# Side chains at the interface of a minibinder and a lipid-transfer protein

Our target was a non-specific lipid-transfer protein from Pentapetalae.

Target sequence: MESVAATCVLMILVTSVTNSEATISSCSDVIKNLKPCVNYLMSGSGKPPGPCCSGVKALAAAAATSADKKTACNCIKSTSKSLNINSQLAQALPGNCGISLPISVSPNADCSKVG

Starting binder sequence: SEPEEREVEKLVDELQKLARRFKREKDPEILREFIRRSRAIASRLKARLARRLTLLFILVIDDVPPELAGEFMEVLAQAAARGAQEAEEEAAAQ

Structure prediction before any mutation:
Amino acid sequence: MESVAATCVLMILVTSVTNSEATISSCSDVIKNLKPCVNYLMSGSGKPPGPCCSGVKALAAAAATSADKKTACNCIKSTSKSLNINSQLAQALPGNCGISLPISVSPNADCSKVG
Amino acid sequence: SEPEEREVEKLVDELQKLARRFKREKDPEILREFIRRSRAIASRLKARLARRLTLLFILVIDDVPPELAGEFMEVLAQAAARGAQEAEEEAAAQ
């Protein structure tokens, strides 16, 4: 009983640490990758800057699991609303960079349906 | 009220100075103070000031040391959520 309990506790700790770091890293990584896009998405004009599209590409390559996508979606949604991001530019951003992005960058996204 | 918003705006102005100083000096203690003061005013922000503060967090995010990353992201999320709530309330009023 104690060895089973110790095993369960160890698995819970490993899972918790992994989930927390992945979740926090995913939100932090999303923001870091999309930071070059912020002025473009706020201004509502022109084409995305080169560094912005590089960040979108890196994000598309990194977004693998449904849980990480859902967490990143909620992070992006709150940040986008706070910054008054243009939702049309945000929805068009992956296409304007020639990239398929599995995570919505729109302030109006329904994050419960991601994944 | 307008006087309270002016007071909070002055606090955000000081936070902007701390963020610029951190960008120059990279001293973790400056960032710790930035996070601490940001947390203290997060619930008092209106949409415009919440947007300003969120942008200051984004400005410095590349330089955040690992030991402060959790606190940093927590307060960033608080400021962004406050701004989103206030933006929705403004939209509904129109």

Structures and binding effects alike were inferred by computation here, not observed in experiments.

## Helix 3 and the adjoining loop

The first variant carried D62Y, in a binder loop, and it ranked lower than the starting design. D62 had formed a salt bridge with the target's K35, whereas with tyrosine the binder could not be placed reliably. Losing the negative charge beside that lysine was the likely cost. The start remained the parent sequence, by which I mean the best design so far, on which each new variant was built.

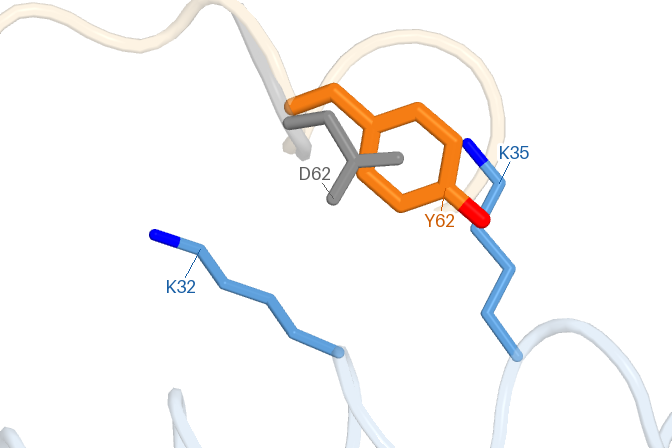
D62Y laid onto the parent sequence's pose, with the old side chain gray, the new one orange and the target's K32 and K35 blue. The close-ups each come from a single predicted structure, whose polar contacts are dashed; the description keeps to bonds found in a majority of the models.

With I58F, in helix 3, computed binding went down. The isoleucine had rested against the target's K35 and made a backbone hydrogen bond to it. Phenylalanine left the pose uncertain, so I could only infer that its ring was a poor fit for the space. I58 stayed.

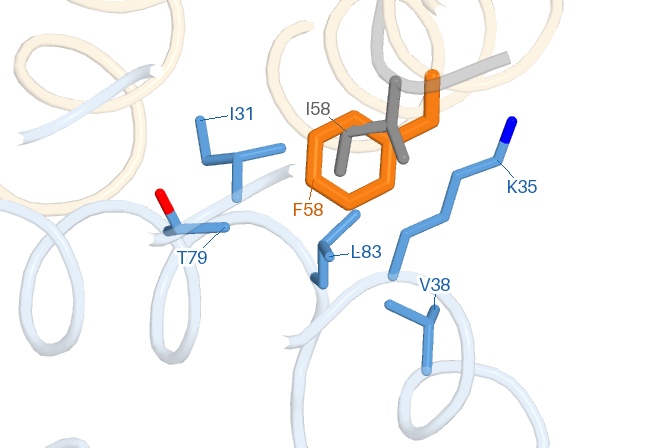
I58F among the target's I31, K35, V38, T79 and L83.

## Along helix 4

Next came A80L, in helix 4, and computed binding went up sharply. The alanine had only grazed the target's S78, T79 and S82, while leucine settled against T79. Threonine is polar, but remember that it also offers a methyl group, and the longer side chain probably filled a gap beside it. A80L entered the parent sequence.

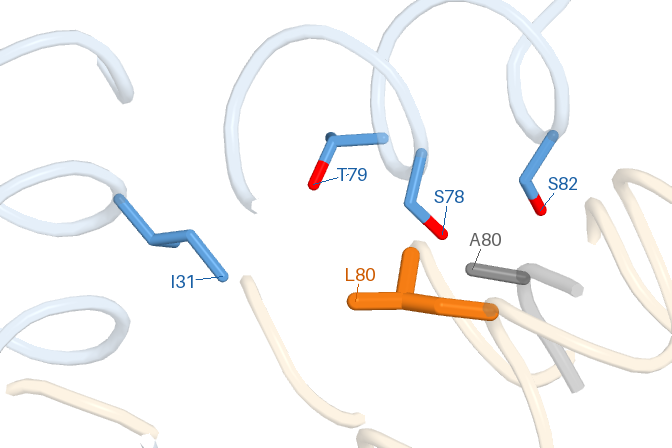
A80L with the target's I31, S78, T79 and S82.

E74R, on the same helix, ranked far lower. Neither glutamate nor arginine kept up any contact with the target, so the contacts offered no explanation. The charge reversal may have acted within the binder or at longer range. E74 was retained.

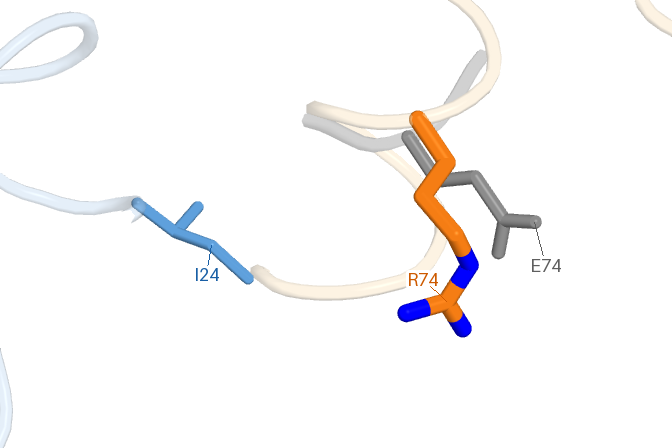
E74R and the target's I24.

The A81L variant, also in helix 4, ranked far below the parent sequence and was dropped. A81 had no lasting partner on the target, and with leucine there was no dependable model of the complex. Notice that the same substitution had helped just one residue away. Neighbours in a helix point about a hundred degrees apart, so this leucine presumably met different surroundings, though the contacts did not show why it cost so much.

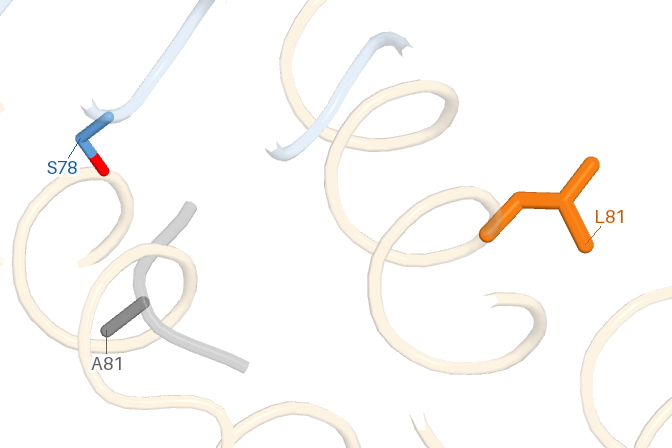
A81L overlaid on the parent sequence's pose, with the target's S78.

Computed binding went down steeply with A84K, a turn further along. The alanine had sat against the target's K81, which also formed a salt bridge with the binder's E88. The variant had no trustworthy pose, but a long, positive side chain could plausibly have both crowded and repelled K81. The alanine stayed.

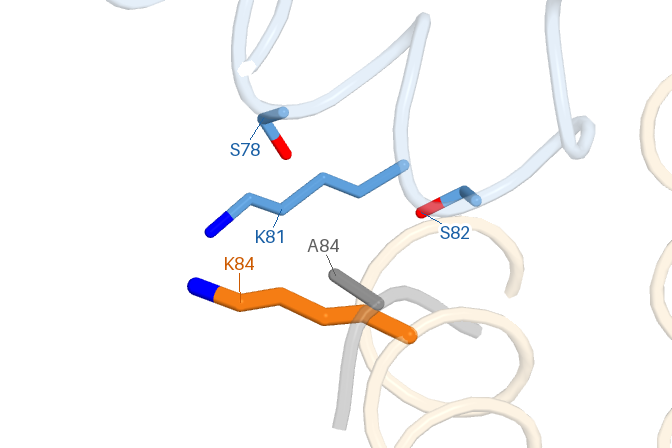
A84K beside the target's S78, K81 and S82.

## Around the target's L83, K81 and K35

Back in helix 3, R51K left computed binding about where it was. Arginine had leaned on the target's L83, and lysine did likewise. Both carry a positive charge at the end of a hydrocarbon stem, which probably let one stand in for the other. The parent sequence kept R51.

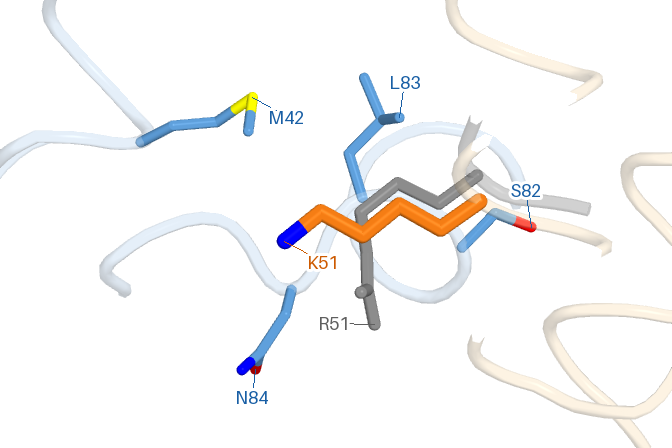
R51K with the target's M42, S82, L83 and N84.

A87D, in helix 4, ranked far lower and was set aside. The alanine had just brushed the target's K81, so you might have expected aspartate to gain a salt bridge. Instead the binder's placement became uncertain. Aspartate is a poor helix former, and here it sat between the binder's acidic E86 and E88; either fact might have outweighed the attraction.

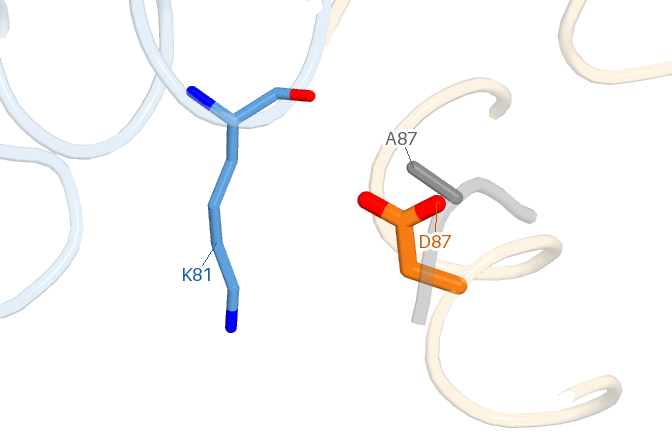
A87D near the target's K81.

In the loop, D62Q sent computed binding far down. In place of a complex with D62 paired to the target's K35, there was no convincing arrangement. Glutamine can form hydrogen bonds but, like tyrosine, it is uncharged, so the two variants together suggested that the charge mattered. D62 remained.

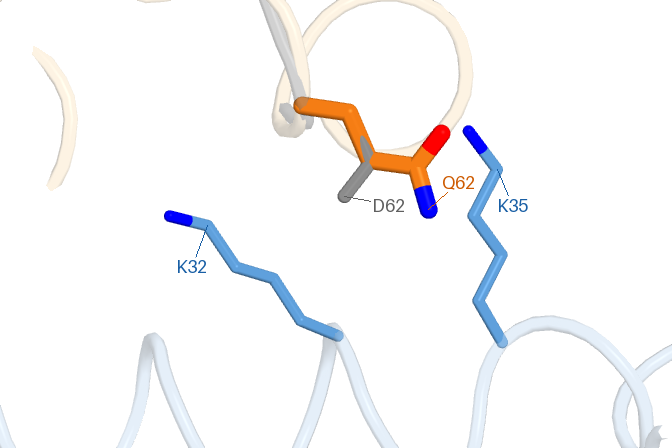
D62Q laid onto the parent sequence's pose, with the target's K32 and K35.

The next variant combined A79V and E86A, both in helix 4, and it ranked higher. Valine skimmed the target's S82, just as alanine had, and position 86 had no steady partner on the target before or after. The contacts therefore left the gain unexplained, and I could not credit either edit alone. Both joined the parent sequence.

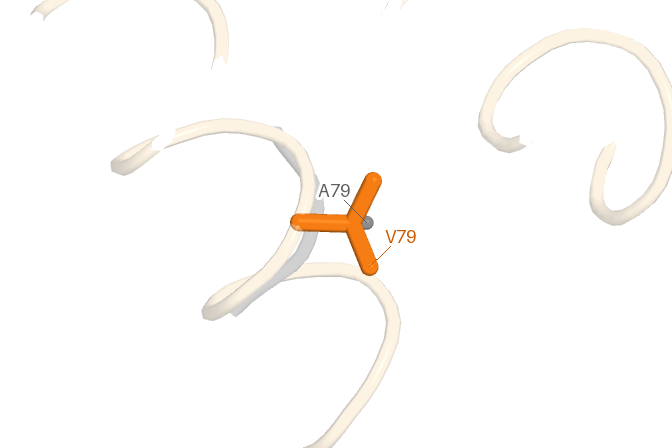
A79V, with no target residue close enough to be drawn.

With R51M, in helix 3, computed binding went down a long way. In the current parent sequence, R51 lay against the target's M42 as well as L83, but methionine gave no reliable pose. A nonpolar chain might have seemed a natural match for those two residues, yet it was apparently not enough. The edit was discarded.

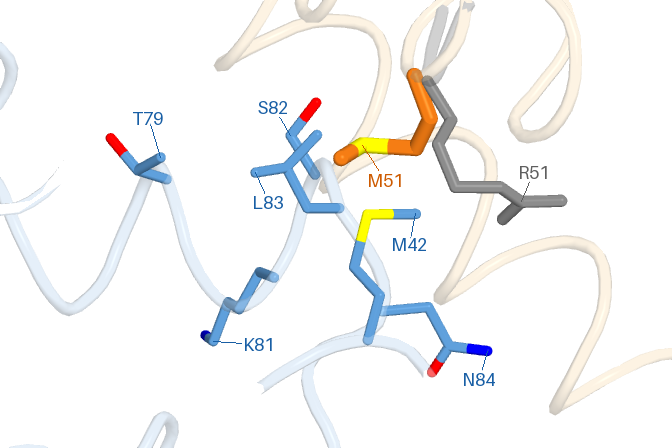
R51M overlaid on the parent sequence's pose, with target residues including M42, S82 and L83.

R51F also ranked far lower. Arginine's contacts with the target's M42 and L83 again gave way to an uncertain complex. With lysine tolerated and both nonpolar replacements disfavored, I inferred that this position needed a charged tip as well as a stem, although no salt bridge to the target appeared. R51 stayed.

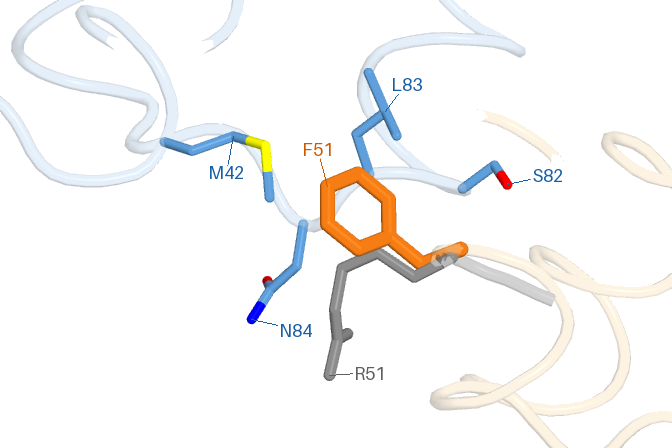
R51F laid onto the parent sequence's pose, near the target's M42, S82, L83 and N84.

## Facing the target's T79, K35 and I31

L80F, in helix 4, brought computed binding down sharply. Leucine had fitted against the target's T79, whereas phenylalanine left the binder without a well-defined placement. Taken with the original alanine, this suggested a preferred size and shape: a methyl group reached too little, and a rigid ring needed too much room. L80 was kept.

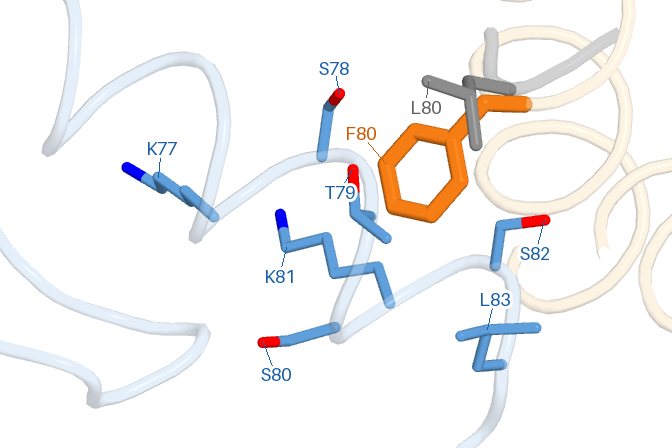
L80F overlaid on the parent sequence's pose, with the target's K77 through L83.

The I58Q variant, in helix 3, ranked far lower and went no further. Isoleucine had provided close packing and a backbone hydrogen bond at the target's K35, and with glutamine the complex could not be modelled with confidence. Since an aromatic ring had also lowered the ranking, a compact nonpolar group seemed the best match for the hydrocarbon part of that lysine.

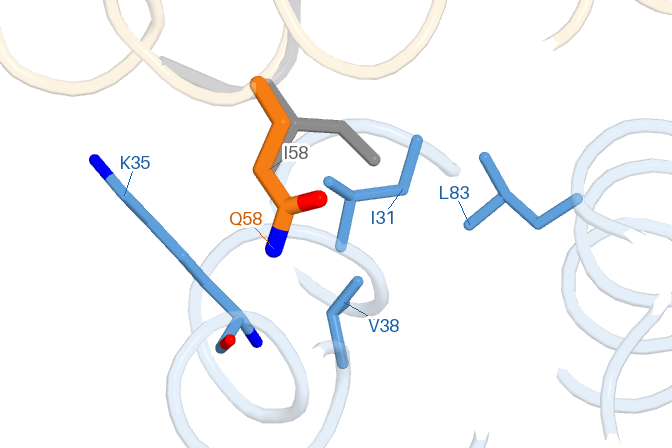
I58Q laid onto the parent sequence's pose, among the target's I31, K35, V38 and L83.

A turn along the helix, I61E drove computed binding far down. I61 had nestled against the target's I31 and K32, while the glutamate variant had no secure pose. Any attraction to K32 was probably outweighed by lost packing and the cost of putting a charge against I31. The parent sequence kept its isoleucine.

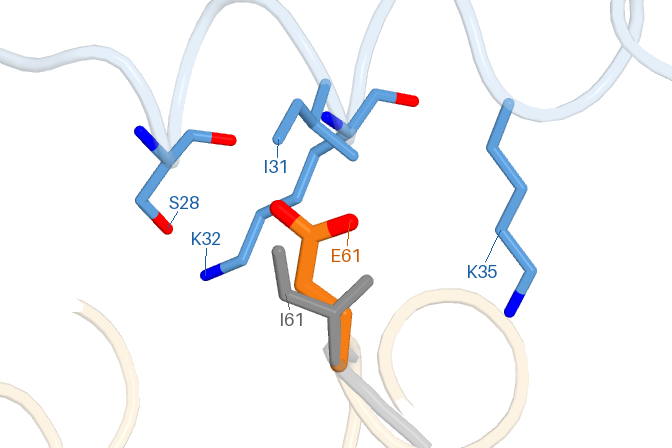
I61E overlaid on the parent sequence's pose, with the target's S28, I31, K32 and K35.

## Beside the target's serines

With M73E, in helix 4, computed binding went up. Methionine had lain against the target's C27 and S28. Glutamate instead rested on S26 and formed hydrogen bonds to both the backbone and the side chain of S28, which suits a carboxylate, a good acceptor for amide and hydroxyl groups. Elsewhere, the binder's I58 and L76 gained contact with the target's I31, and its I61 with the target's S28. The new hydrogen bonds may have seated the whole patch more closely. M73E was carried forward.

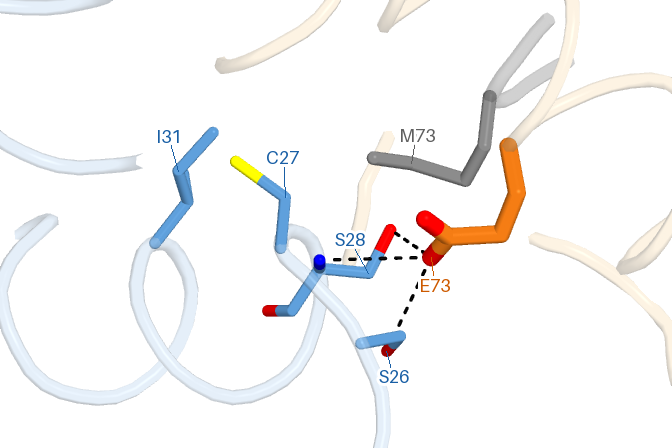
M73E with the target's S26, C27, S28 and I31.

Then T54F in helix 3 came together with L80A in helix 4, and the variant ranked far lower. T54 had hydrogen-bonded to the target's S82 and touched L83; phenylalanine reached the target's I31, T79 and L83 but gave up that bond. At position 80, leucine's packing against the target's T79 was replaced by a backbone hydrogen bond to S78, and the binder's I58 also lost the target's I31. Undoing A80L probably contributed, so I could not judge T54F on its own. Neither edit was kept.

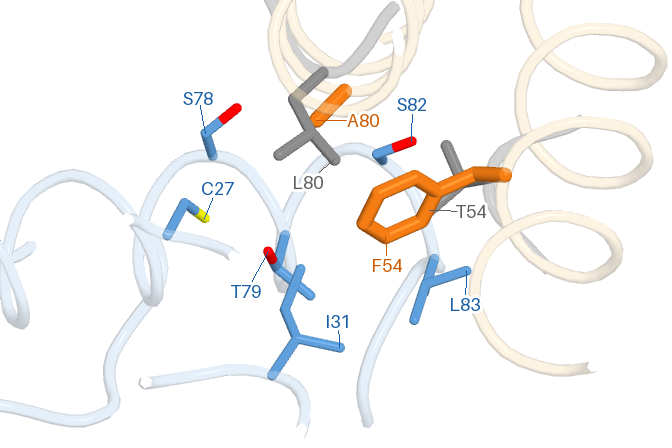
T54F and L80A among the target's C27, I31, S78, T79, S82 and L83.

E73H, in helix 4, ranked lower than the parent sequence. Histidine stayed against the target's S26 but lacked glutamate's hydrogen bonds to S28, and the binder's R51 lost touch with the target's M42. Methionine and histidine had both offered packing alone, which pointed to those bonds as glutamate's advantage. E73 remained.

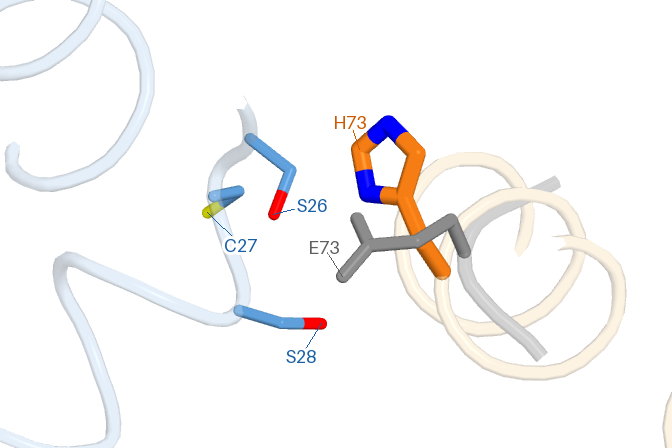
E73H beside the target's S26, C27 and S28.

## The interface as a whole

The best design carried M73E, A79V, A80L and E86A, and it ranked far higher than the start, with a confidently predicted interface.

Final binder sequence: SEPEEREVEKLVDELQKLARRFKREKDPEILREFIRRSRAIASRLKARLARRLTLLFILVIDDVPPELAGEFEEVLAQVLARGAQAAEEEAAAQ

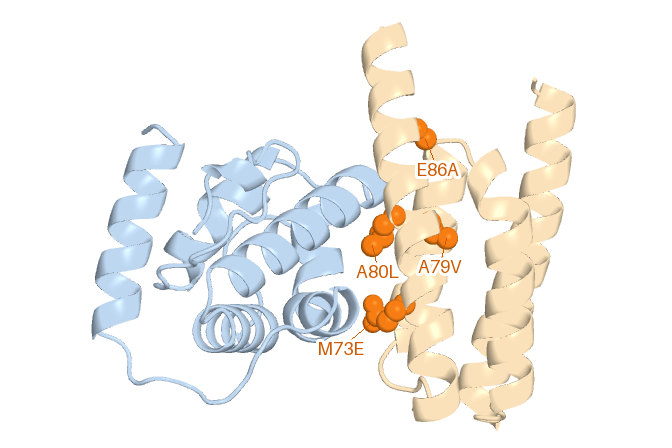
The final complex, with the target pale blue, the binder pale orange and the side chains that differ from the start as orange spheres.

So what did this target want from a binder? The predictions favored medium-sized, branched nonpolar side chains: the binder's I58 and I61 against the target's helix around I31, K32 and K35, and its L80 against the target's T79. They favored acids where a partner was well placed, with D62 pairing with the target's K35 and E73 accepting hydrogen bonds from its S28. At binder position 51, beside the target's M42 and L83, they preferred arginine or lysine. The binder's T54, L55, L59, L76 and E88 completed the modelled interface, though none was varied alone, and A79V and E86A were supported only as a pair.

The predictions disfavored aromatic rings at binder positions 58 and 80, polar or charged replacements for I58 and I61, nonpolar ones for R51 and neutral ones for D62. They also favored leaving E74 unreversed and keeping the binder's alanines at 81, 84 and 87 over the larger or charged side chains tried there.